Scientist: The surface this nanobody covers is a mostly helical face of a MADF domain-containing protein from Neoptera, together with some adjoining loop residues.

The target sequence is: MEWPNETIAGFLTLYEGEPSLWNSKNAEHKNKNDQHDAWLRIKQNLKGGTIPLQEIKKKRDSLMGTYRKLRSKVCQSIKSGSGADEIYKPDWPFYNVMAHGWRWQFDSQDIVRCAKQTESN

The starting nanobody is: QVQLVESGGGSVQAGGSLRLSCAASGSLLFVKSMGWFRQAPGKEREGVAALLLYTDNTYYADSVKGRFTVSLDNAKNTVYLQMNSLKPEDTALYYCAALLGGRLRGWFKPPTDYWGQGTQVTVSA

A model of the two together, with the target as the first chain:
Amino acid sequence: MEWPNETIAGFLTLYEGEPSLWNSKNAEHKNKNDQHDAWLRIKQNLKGGTIPLQEIKKKRDSLMGTYRKLRSKVCQSIKSGSGADEIYKPDWPFYNVMAHGWRWQFDSQDIVRCAKQTESN
Amino acid sequence: QVQLVESGGGSVQAGGSLRLSCAASGSLLFVKSMGWFRQAPGKEREGVAALLLYTDNTYYADSVKGRFTVSLDNAKNTVYLQMNSLKPEDTALYYCAALLGGRLRGWFKPPTDYWGQGTQVTVSA
Repeated sequence: MEWPNETIAGFLTLYEGEPSLWNSKNAEHKNKNDQHDAWLRIKQNLKGGTIPLQEIKKKRDSLMGTYRKLRSKVCQSIKSGSGADEIYKPDWPFYNVMAHGWRWQFDSQDIVRCAKQTESN
Repeated sequence: QVQLVESGGGSVQAGGSLRLSCAASGSLLFVKSMGWFRQAPGKEREGVAALLLYTDNTYYADSVKGRFTVSLDNAKNTVYLQMNSLKPEDTALYYCAALLGGRLRGWFKPPTDYWGQGTQVTVSA
């Protein structure tokens, strides 16, 4: 399902505001009722509640999958020193936000490992 | 980099209306919230209204609820403040502000990310 970039940005802002959905250190993270309530709040505040909740969850998974795929390419370009001085730079508009500014991950270990190498530049 | 330019201020009699505009240059895609603040002479700057961009979430100070409406025109990268039923106590210098990162909680005292220069609103009795 293709969303306009503005809708994706709005979703990411709402999602960041619901740490029960992404922060493994949040006390509510393992509570299914708290998570369901968080998803309902996101649905209610995104485009007037017109997007089905299942579509929103699928989009979250798609965004995370895209980010992880691109990050893997970035990390591989950093580890591969053979002849390349340039790091792979994704042109996906949300890559830098998810890598540097908005740090909502189910598991933050992958971000910390690779981000340290790109953060110094 | 976001630059903010306010317009639409002026003088009006009590009960009148004004519409403030805040034109943003640059991309708003990574701006999480935008809002309006005001400062009357001798008083501290206070939050008036705010929105989370590209969502339905808005916030209003109690003193303006039902009279003021904040909105975003995505095509023009412009945030508006429609001010109806104006009162003399609404007289102030009105500032547009944009907050990168962070949640709406605590937005009335945000970090200083981007501010406009302000536009004067004067409401006579």

What holds them together?

Colleague: Every structure and outcome here is computed rather than measured, with each mutation's effect inferred from the predicted interface. Numbering runs sequentially along each chain, not by an antibody scheme.

In CDR1, Leu29 rests on the target's Asn5 and Glu6, Phe30 lies against its Pro93, Phe94 and Val97, and Lys32 forms a salt bridge with its Glu16. In CDR2, Leu52, Tyr54 and Thr55 cover the target helix from Glu6 to Leu14, while Asp56 and Asn57 hydrogen-bond to the target's Asn45. Each candidate is compared with its parent, the best design up to that point.

Scientist: Estimate whether K32N, in CDR1, improves, impairs or maintains binding.

Colleague: It likely impairs it. Lys32 pairs with the target's Glu16 and leans on its Trp102, whereas the shorter, neutral asparagine only grazes target Thr13. The binder's Asn57 also loses its hydrogen bond. Position 32 seems to need reach, positive charge or both.

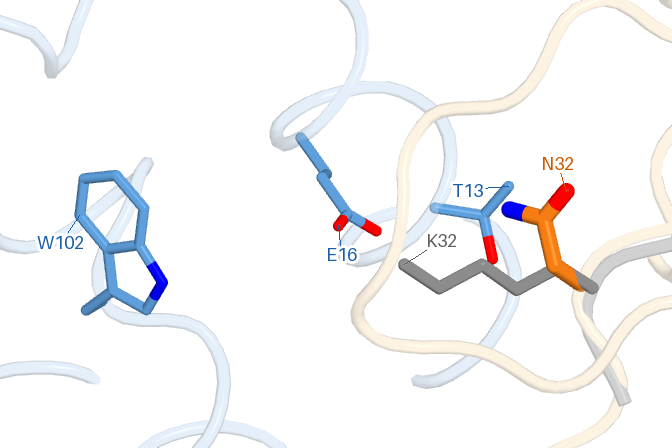
K32N beside target Thr13, Glu16 and Trp102, with the old side chain gray, the new one orange and target residues blue. These views use one predicted model apiece and draw its polar contacts as dashes; the text follows the consensus of the predictions, so the two can differ.

Scientist: Predict the effect of L29I, in the same loop, on complex formation.

Colleague: It is predicted to be disfavoured. Isoleucine keeps the target's Asn5 and Glu6 and adds Ala9 and Phe94, but the binder's Phe30 loses its own contact with Phe94. Branching near the backbone may get in that neighbour's way.

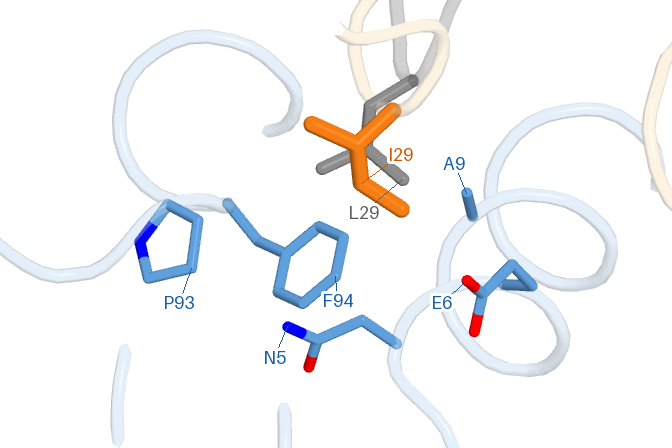
L29I with target Asn5, Glu6, Ala9, Pro93 and Phe94.

Scientist: Does K32R make the association less stable?

Colleague: No, predicted stability is about the same, so Lys32 stays. The pose shifts, but arginine preserves the salt bridge to target Glu16 and the packing on target Trp102. That supports the idea that a long, positive side chain is what counts.

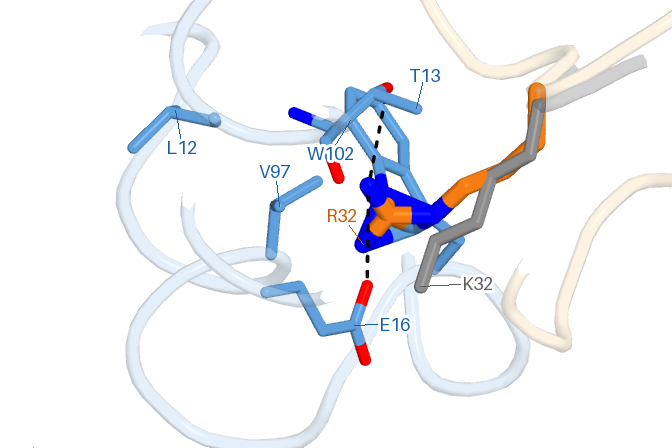
K32R with target Leu12, Thr13, Glu16, Val97 and Trp102.

Scientist: Is L52S, in CDR2, something I'd regret ordering?

Colleague: Probably; predicted binding gets far worse. Leu52 sits against the target's Thr13, and with serine the binder cannot be placed reliably. A small polar group presumably cannot replace that hydrophobic cover, though leucine may also support the loop.

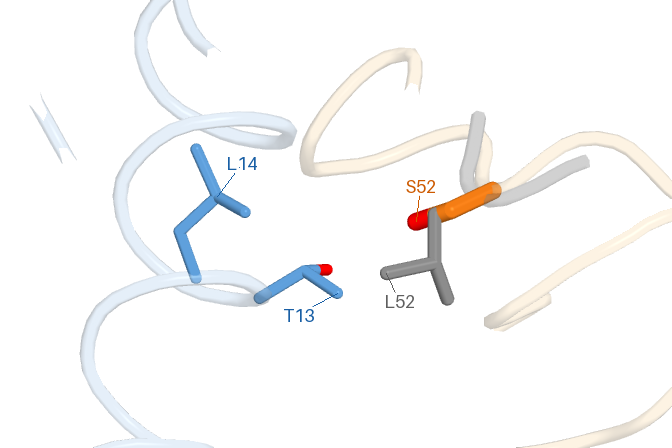
L52S laid onto the parent's pose, with target Thr13 and Leu14.

Scientist: How would G101L, in CDR3, change engagement with the target?

Colleague: It strengthens predicted engagement, and this candidate becomes the parent. The binder's glycine only brushes target Trp102, while leucine settles against target Leu12, Thr13 and Val97, apparently filling a vacant, largely nonpolar patch. Other binder residues gain too: Lys32 reaches Thr13, the Gly102 backbone hydrogen-bonds to Glu16, and Leu104 meets the target's Trp22.

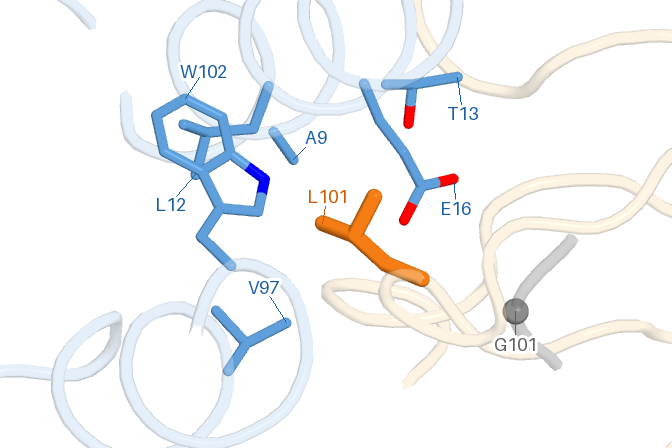
G101L with target Ala9, Leu12, Thr13, Glu16, Val97 and Trp102.

Scientist: I need a binder at least as good as this parent. Does L29T+L53R clear that bar?

Colleague: No, it is predicted to fall far short, with no dependable pose. In this parent, Leu29 packs against target Asn5 and Phe94, and Leu53 just skims target Gly10. Both mutations replace a hydrophobic side chain with a more polar one, and their effects can't be separated.

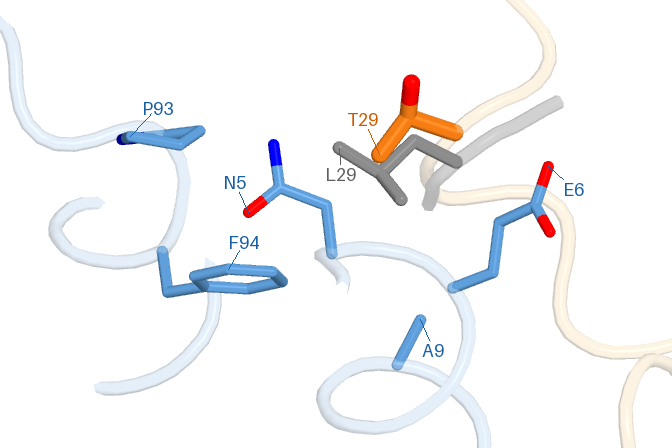
L29T with target Asn5, Glu6, Ala9, Pro93 and Phe94.

Scientist: What's your estimate for G102I, in CDR3?

Colleague: It likely impairs binding. The binder's Gly102 makes a backbone hydrogen bond to target Glu16, which isoleucine hardly contacts. Nearby, Leu101 loses target Leu12 and Leu104 loses target Trp22. Glycine may permit a loop shape that a branched residue resists.

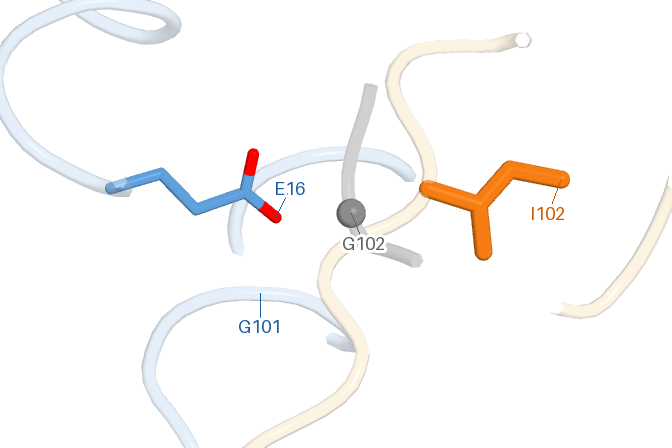
G102I with target Glu16 and Gly101.

Scientist: What does L53Q+T55S do to complex formation?

Colleague: It is predicted to be strongly disfavoured. Position 53 goes from a marginal contact with target Gly10 to no consistent one. Thr55 covers target Gly10, Thr13 and Leu14, but serine merely brushes Asn45, and the binder's Asp56 loses its hold on Asn45 and Gly48. New contacts from Tyr54 and Arg103 don't compensate. CDR2 seems to sit differently, and either mutation could be responsible.

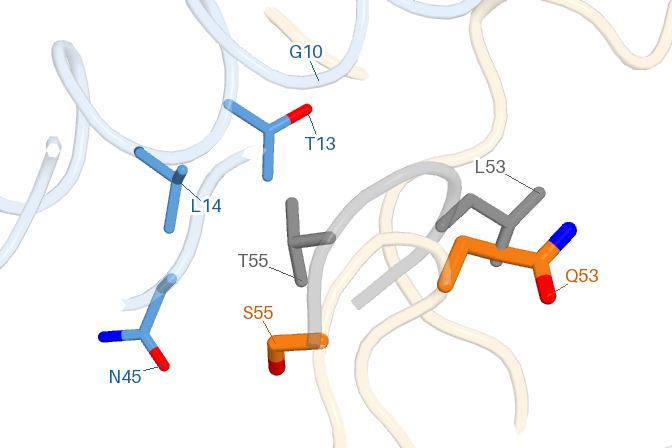
T55S and L53Q with target Gly10, Thr13, Leu14 and Asn45.

Scientist: Does L29I+R103Q destabilise the association?

Colleague: Yes, it is predicted to be much less stable. Position 29 keeps target Asn5 but trades Phe94 for Glu6. In CDR3, glutamine is as loosely associated with target Glu16 as Arg103 is in the parent, though it removes a positive charge near that acid. L29I alone hurts the starting design, but these small contact changes don't explain the size of the drop.

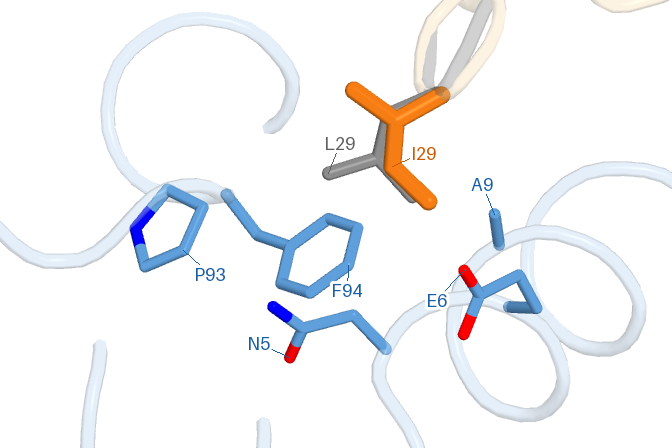
L29I with target Asn5, Glu6, Ala9, Pro93 and Phe94.

Scientist: Would I regret ordering D56H?

Colleague: Probably; binding is expected to get worse. Asp56 packs on target Asn45, bonds with it backbone to backbone, and hydrogen-bonds to the backbone of target Gly48. Histidine makes no lasting contact. The pose shifts, with the binder's Tyr54 moving from Glu6 and Ala9 to Gly10, Leu14 and Leu46, and Leu29 leaving Phe94. The compact aspartate appears to help hold the binder in register.

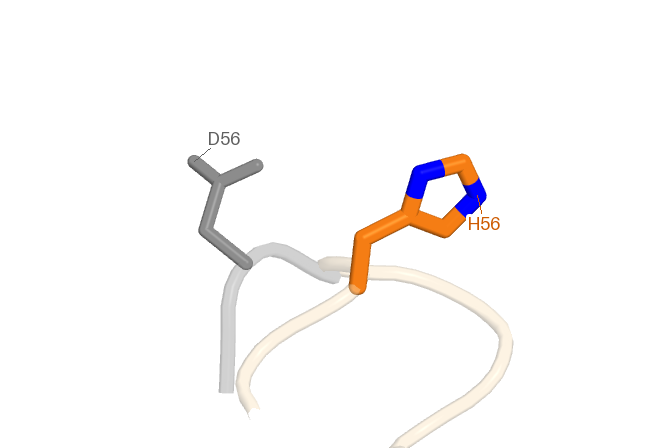
D56H with the parent laid onto the new pose, where no target residue is near enough to draw.

Scientist: How would T55V change engagement?

Colleague: It greatly weakens predicted engagement. Valine is close to threonine in shape and keeps target Gly10 and Leu14, but loses Thr13. The binder's Asp56 gives up its packing and backbone bond with Asn45, and Leu29 loses Phe94, despite gains by Tyr54 and Arg103. A methyl in place of the hydroxyl may fit poorly enough to nudge CDR2 aside.

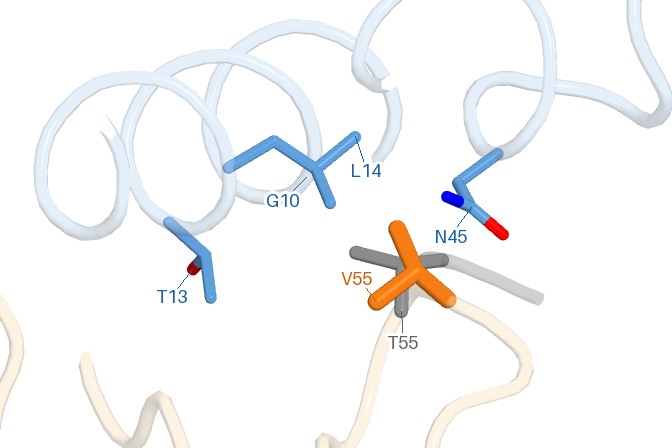
T55V with target Gly10, Thr13, Leu14 and Asn45.

Scientist: Is Y54K at least as good as the parent?

Colleague: No, it falls far short in the predictions. Tyr54 lies on target Glu6 and Ala9. Lysine forms a salt bridge with Glu6 and touches Ala9 and Gly10, but the binder's Thr55 loses Gly10, Asp56 loses its backbone bond to Asn45, and Leu29 loses Phe94. An exposed ion pair seems a poor substitute for a flat ring against this helix.

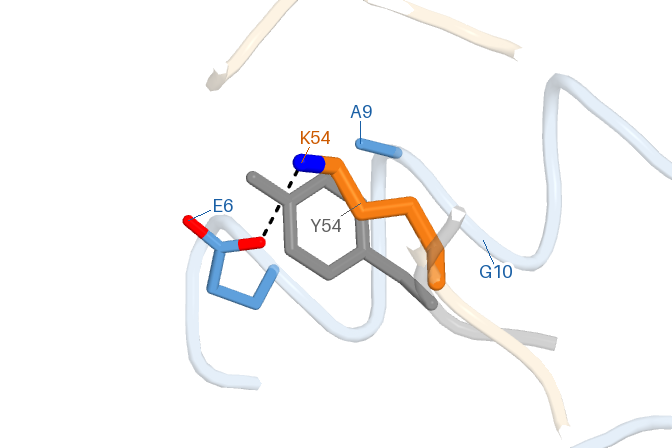
Y54K with target Glu6, Ala9 and Gly10.

Scientist: Would L29F+L101F improve, impair or maintain binding?

Colleague: It likely impairs it severely. Phe29 adds target Pro93 to Asn5 and Phe94, and Phe101 keeps target Thr13 and Val97 while trading Leu12 for Ala9. However, the binder's Phe30 loses Phe94, Gly102 loses its bond to Glu16, and Leu104 loses Trp22. One or both rings may crowd their neighbours.

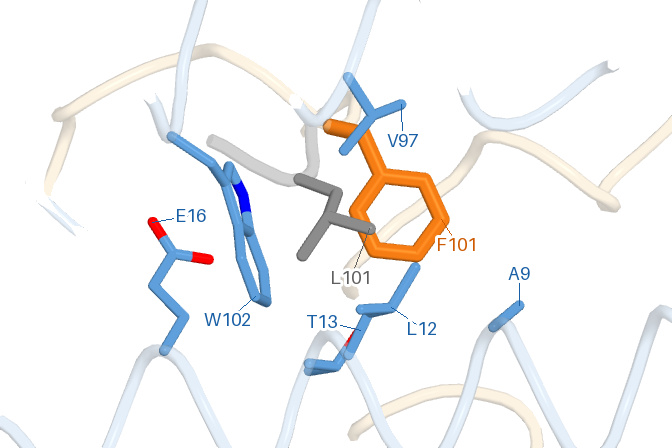
L101F with target Ala9, Leu12, Thr13, Glu16, Val97 and Trp102.

Scientist: What is the prediction for complex formation with L29F+R103E?

Colleague: It is strongly disfavoured, and no trustworthy pose emerges. The ring could disturb Leu29's site on target Asn5 and Phe94, and glutamate in place of Arg103 could repel target Glu16. Neither explanation is tested alone.

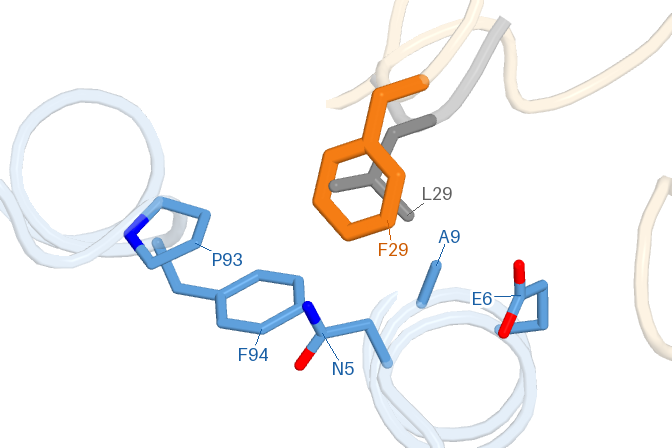
L29F with target Asn5, Glu6, Ala9, Pro93 and Phe94.

Scientist: Does Y54F+T55A make the association less stable?

Colleague: No, it is predicted to become more stable, making this the new parent. Phenylalanine keeps tyrosine's contacts with target Glu6 and Ala9, so the ring seems sufficient. Alanine retains only Leu14 of threonine's three target partners, and the binder's Asn57 loses its hydrogen bond to Asn45. Shedding two hydroxyls may make the surface easier to bury, but the contacts don't explain the gain, and neither mutation can take sole credit.

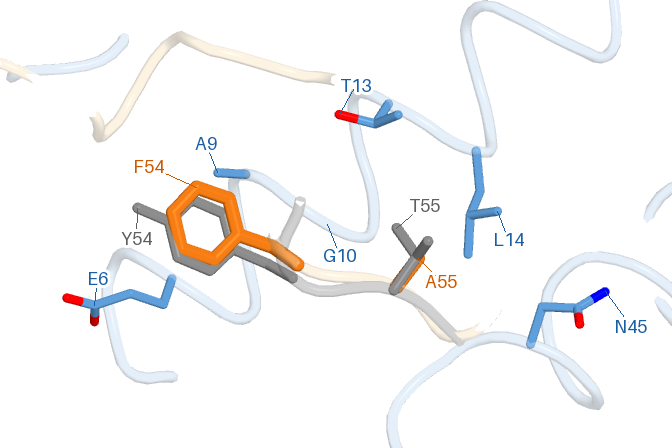
Y54F and T55A with target Glu6, Ala9, Gly10, Thr13, Leu14 and Asn45.

Scientist: Is D56S+L101G an order I'd regret?

Colleague: Probably; predicted binding is far worse. Serine still packs and hydrogen-bonds with target Asn45, but lacks aspartate's bond to Gly48. Glycine abandons Leu101's contacts with target Leu12, Thr13, Glu16 and Val97, the pose shifts, and the binder's Leu104 leaves Glu16. Since G101L helps on its own, reversing it plausibly contributes, though serine may add to the loss.

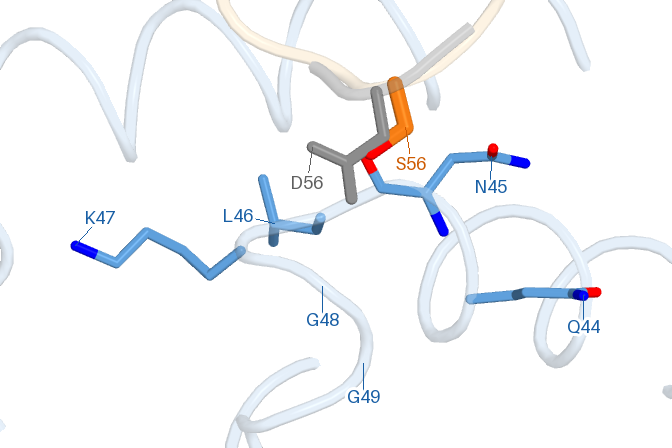
D56S with target Gln44, Asn45, Leu46, Lys47, Gly48 and Gly49.

Scientist: How would G102I change engagement in this parent?

Colleague: It weakens predicted engagement here too. Isoleucine now packs against the target's Glu16 and Gly101, but the backbone hydrogen bond to Glu16 disappears, as does the binder's Leu104 contact with that residue. Added packing apparently cannot replace the geometry glycine allows.

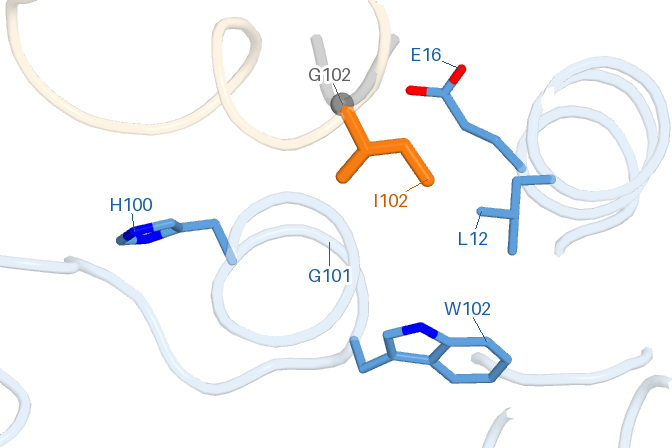
G102I with target Leu12, Glu16, His100, Gly101 and Trp102.

Scientist: Which design comes out best overall?

Colleague: The one carrying Y54F+T55A+G101L. It is predicted to bind far better than the starting nanobody, with a confidently modelled interface.

Its sequence is: QVQLVESGGGSVQAGGSLRLSCAASGSLLFVKSMGWFRQAPGKEREGVAALLLFADNTYYADSVKGRFTVSLDNAKNTVYLQMNSLKPEDTALYYCAALLLGRLRGWFKPPTDYWGQGTQVTVSA

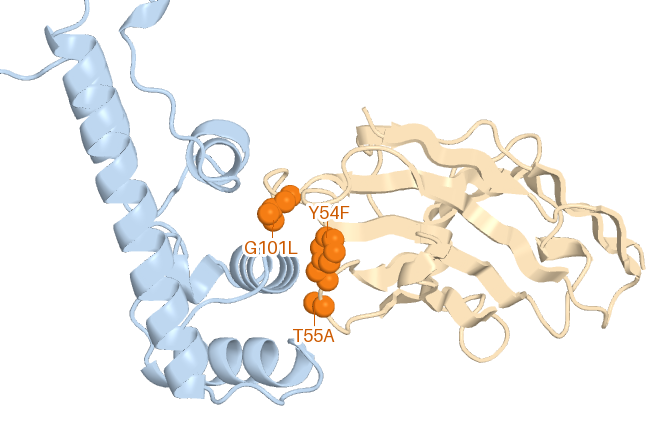
The whole final complex, with the target pale blue, the binder pale orange and side chains that differ from the start as orange spheres.

Scientist: So what does this target want from a binder?

Colleague: The predictions favour hydrophobic side chains of the right shape along its helices. On the binder, that means Leu29 and Phe30 around target Phe94, Leu52 on Thr13, and Leu101 across Leu12, Thr13 and Val97. An aromatic ring at 54 suits Glu6 and Ala9, with phenylalanine best when paired with a small Ala55 against Leu14.

Polar contacts gather at two sites. Target Glu16 favours lysine or arginine at binder position 32, plus backbone hydrogen bonds from Gly102 and Arg103, with Leu104 alongside reaching target Trp22. Target Asn45 and Gly48 favour Asp56.

The predictions argue against asparagine at 32, serine at 52, lysine at 54, valine at 55, histidine at 56, glycine at 101, and isoleucine at 29 or 102. Rings at 29 and 101 and replacements at 53 and 103 are suspect, but only from paired mutations. Above all, avoid gaining a contact at one position by dislodging those around it.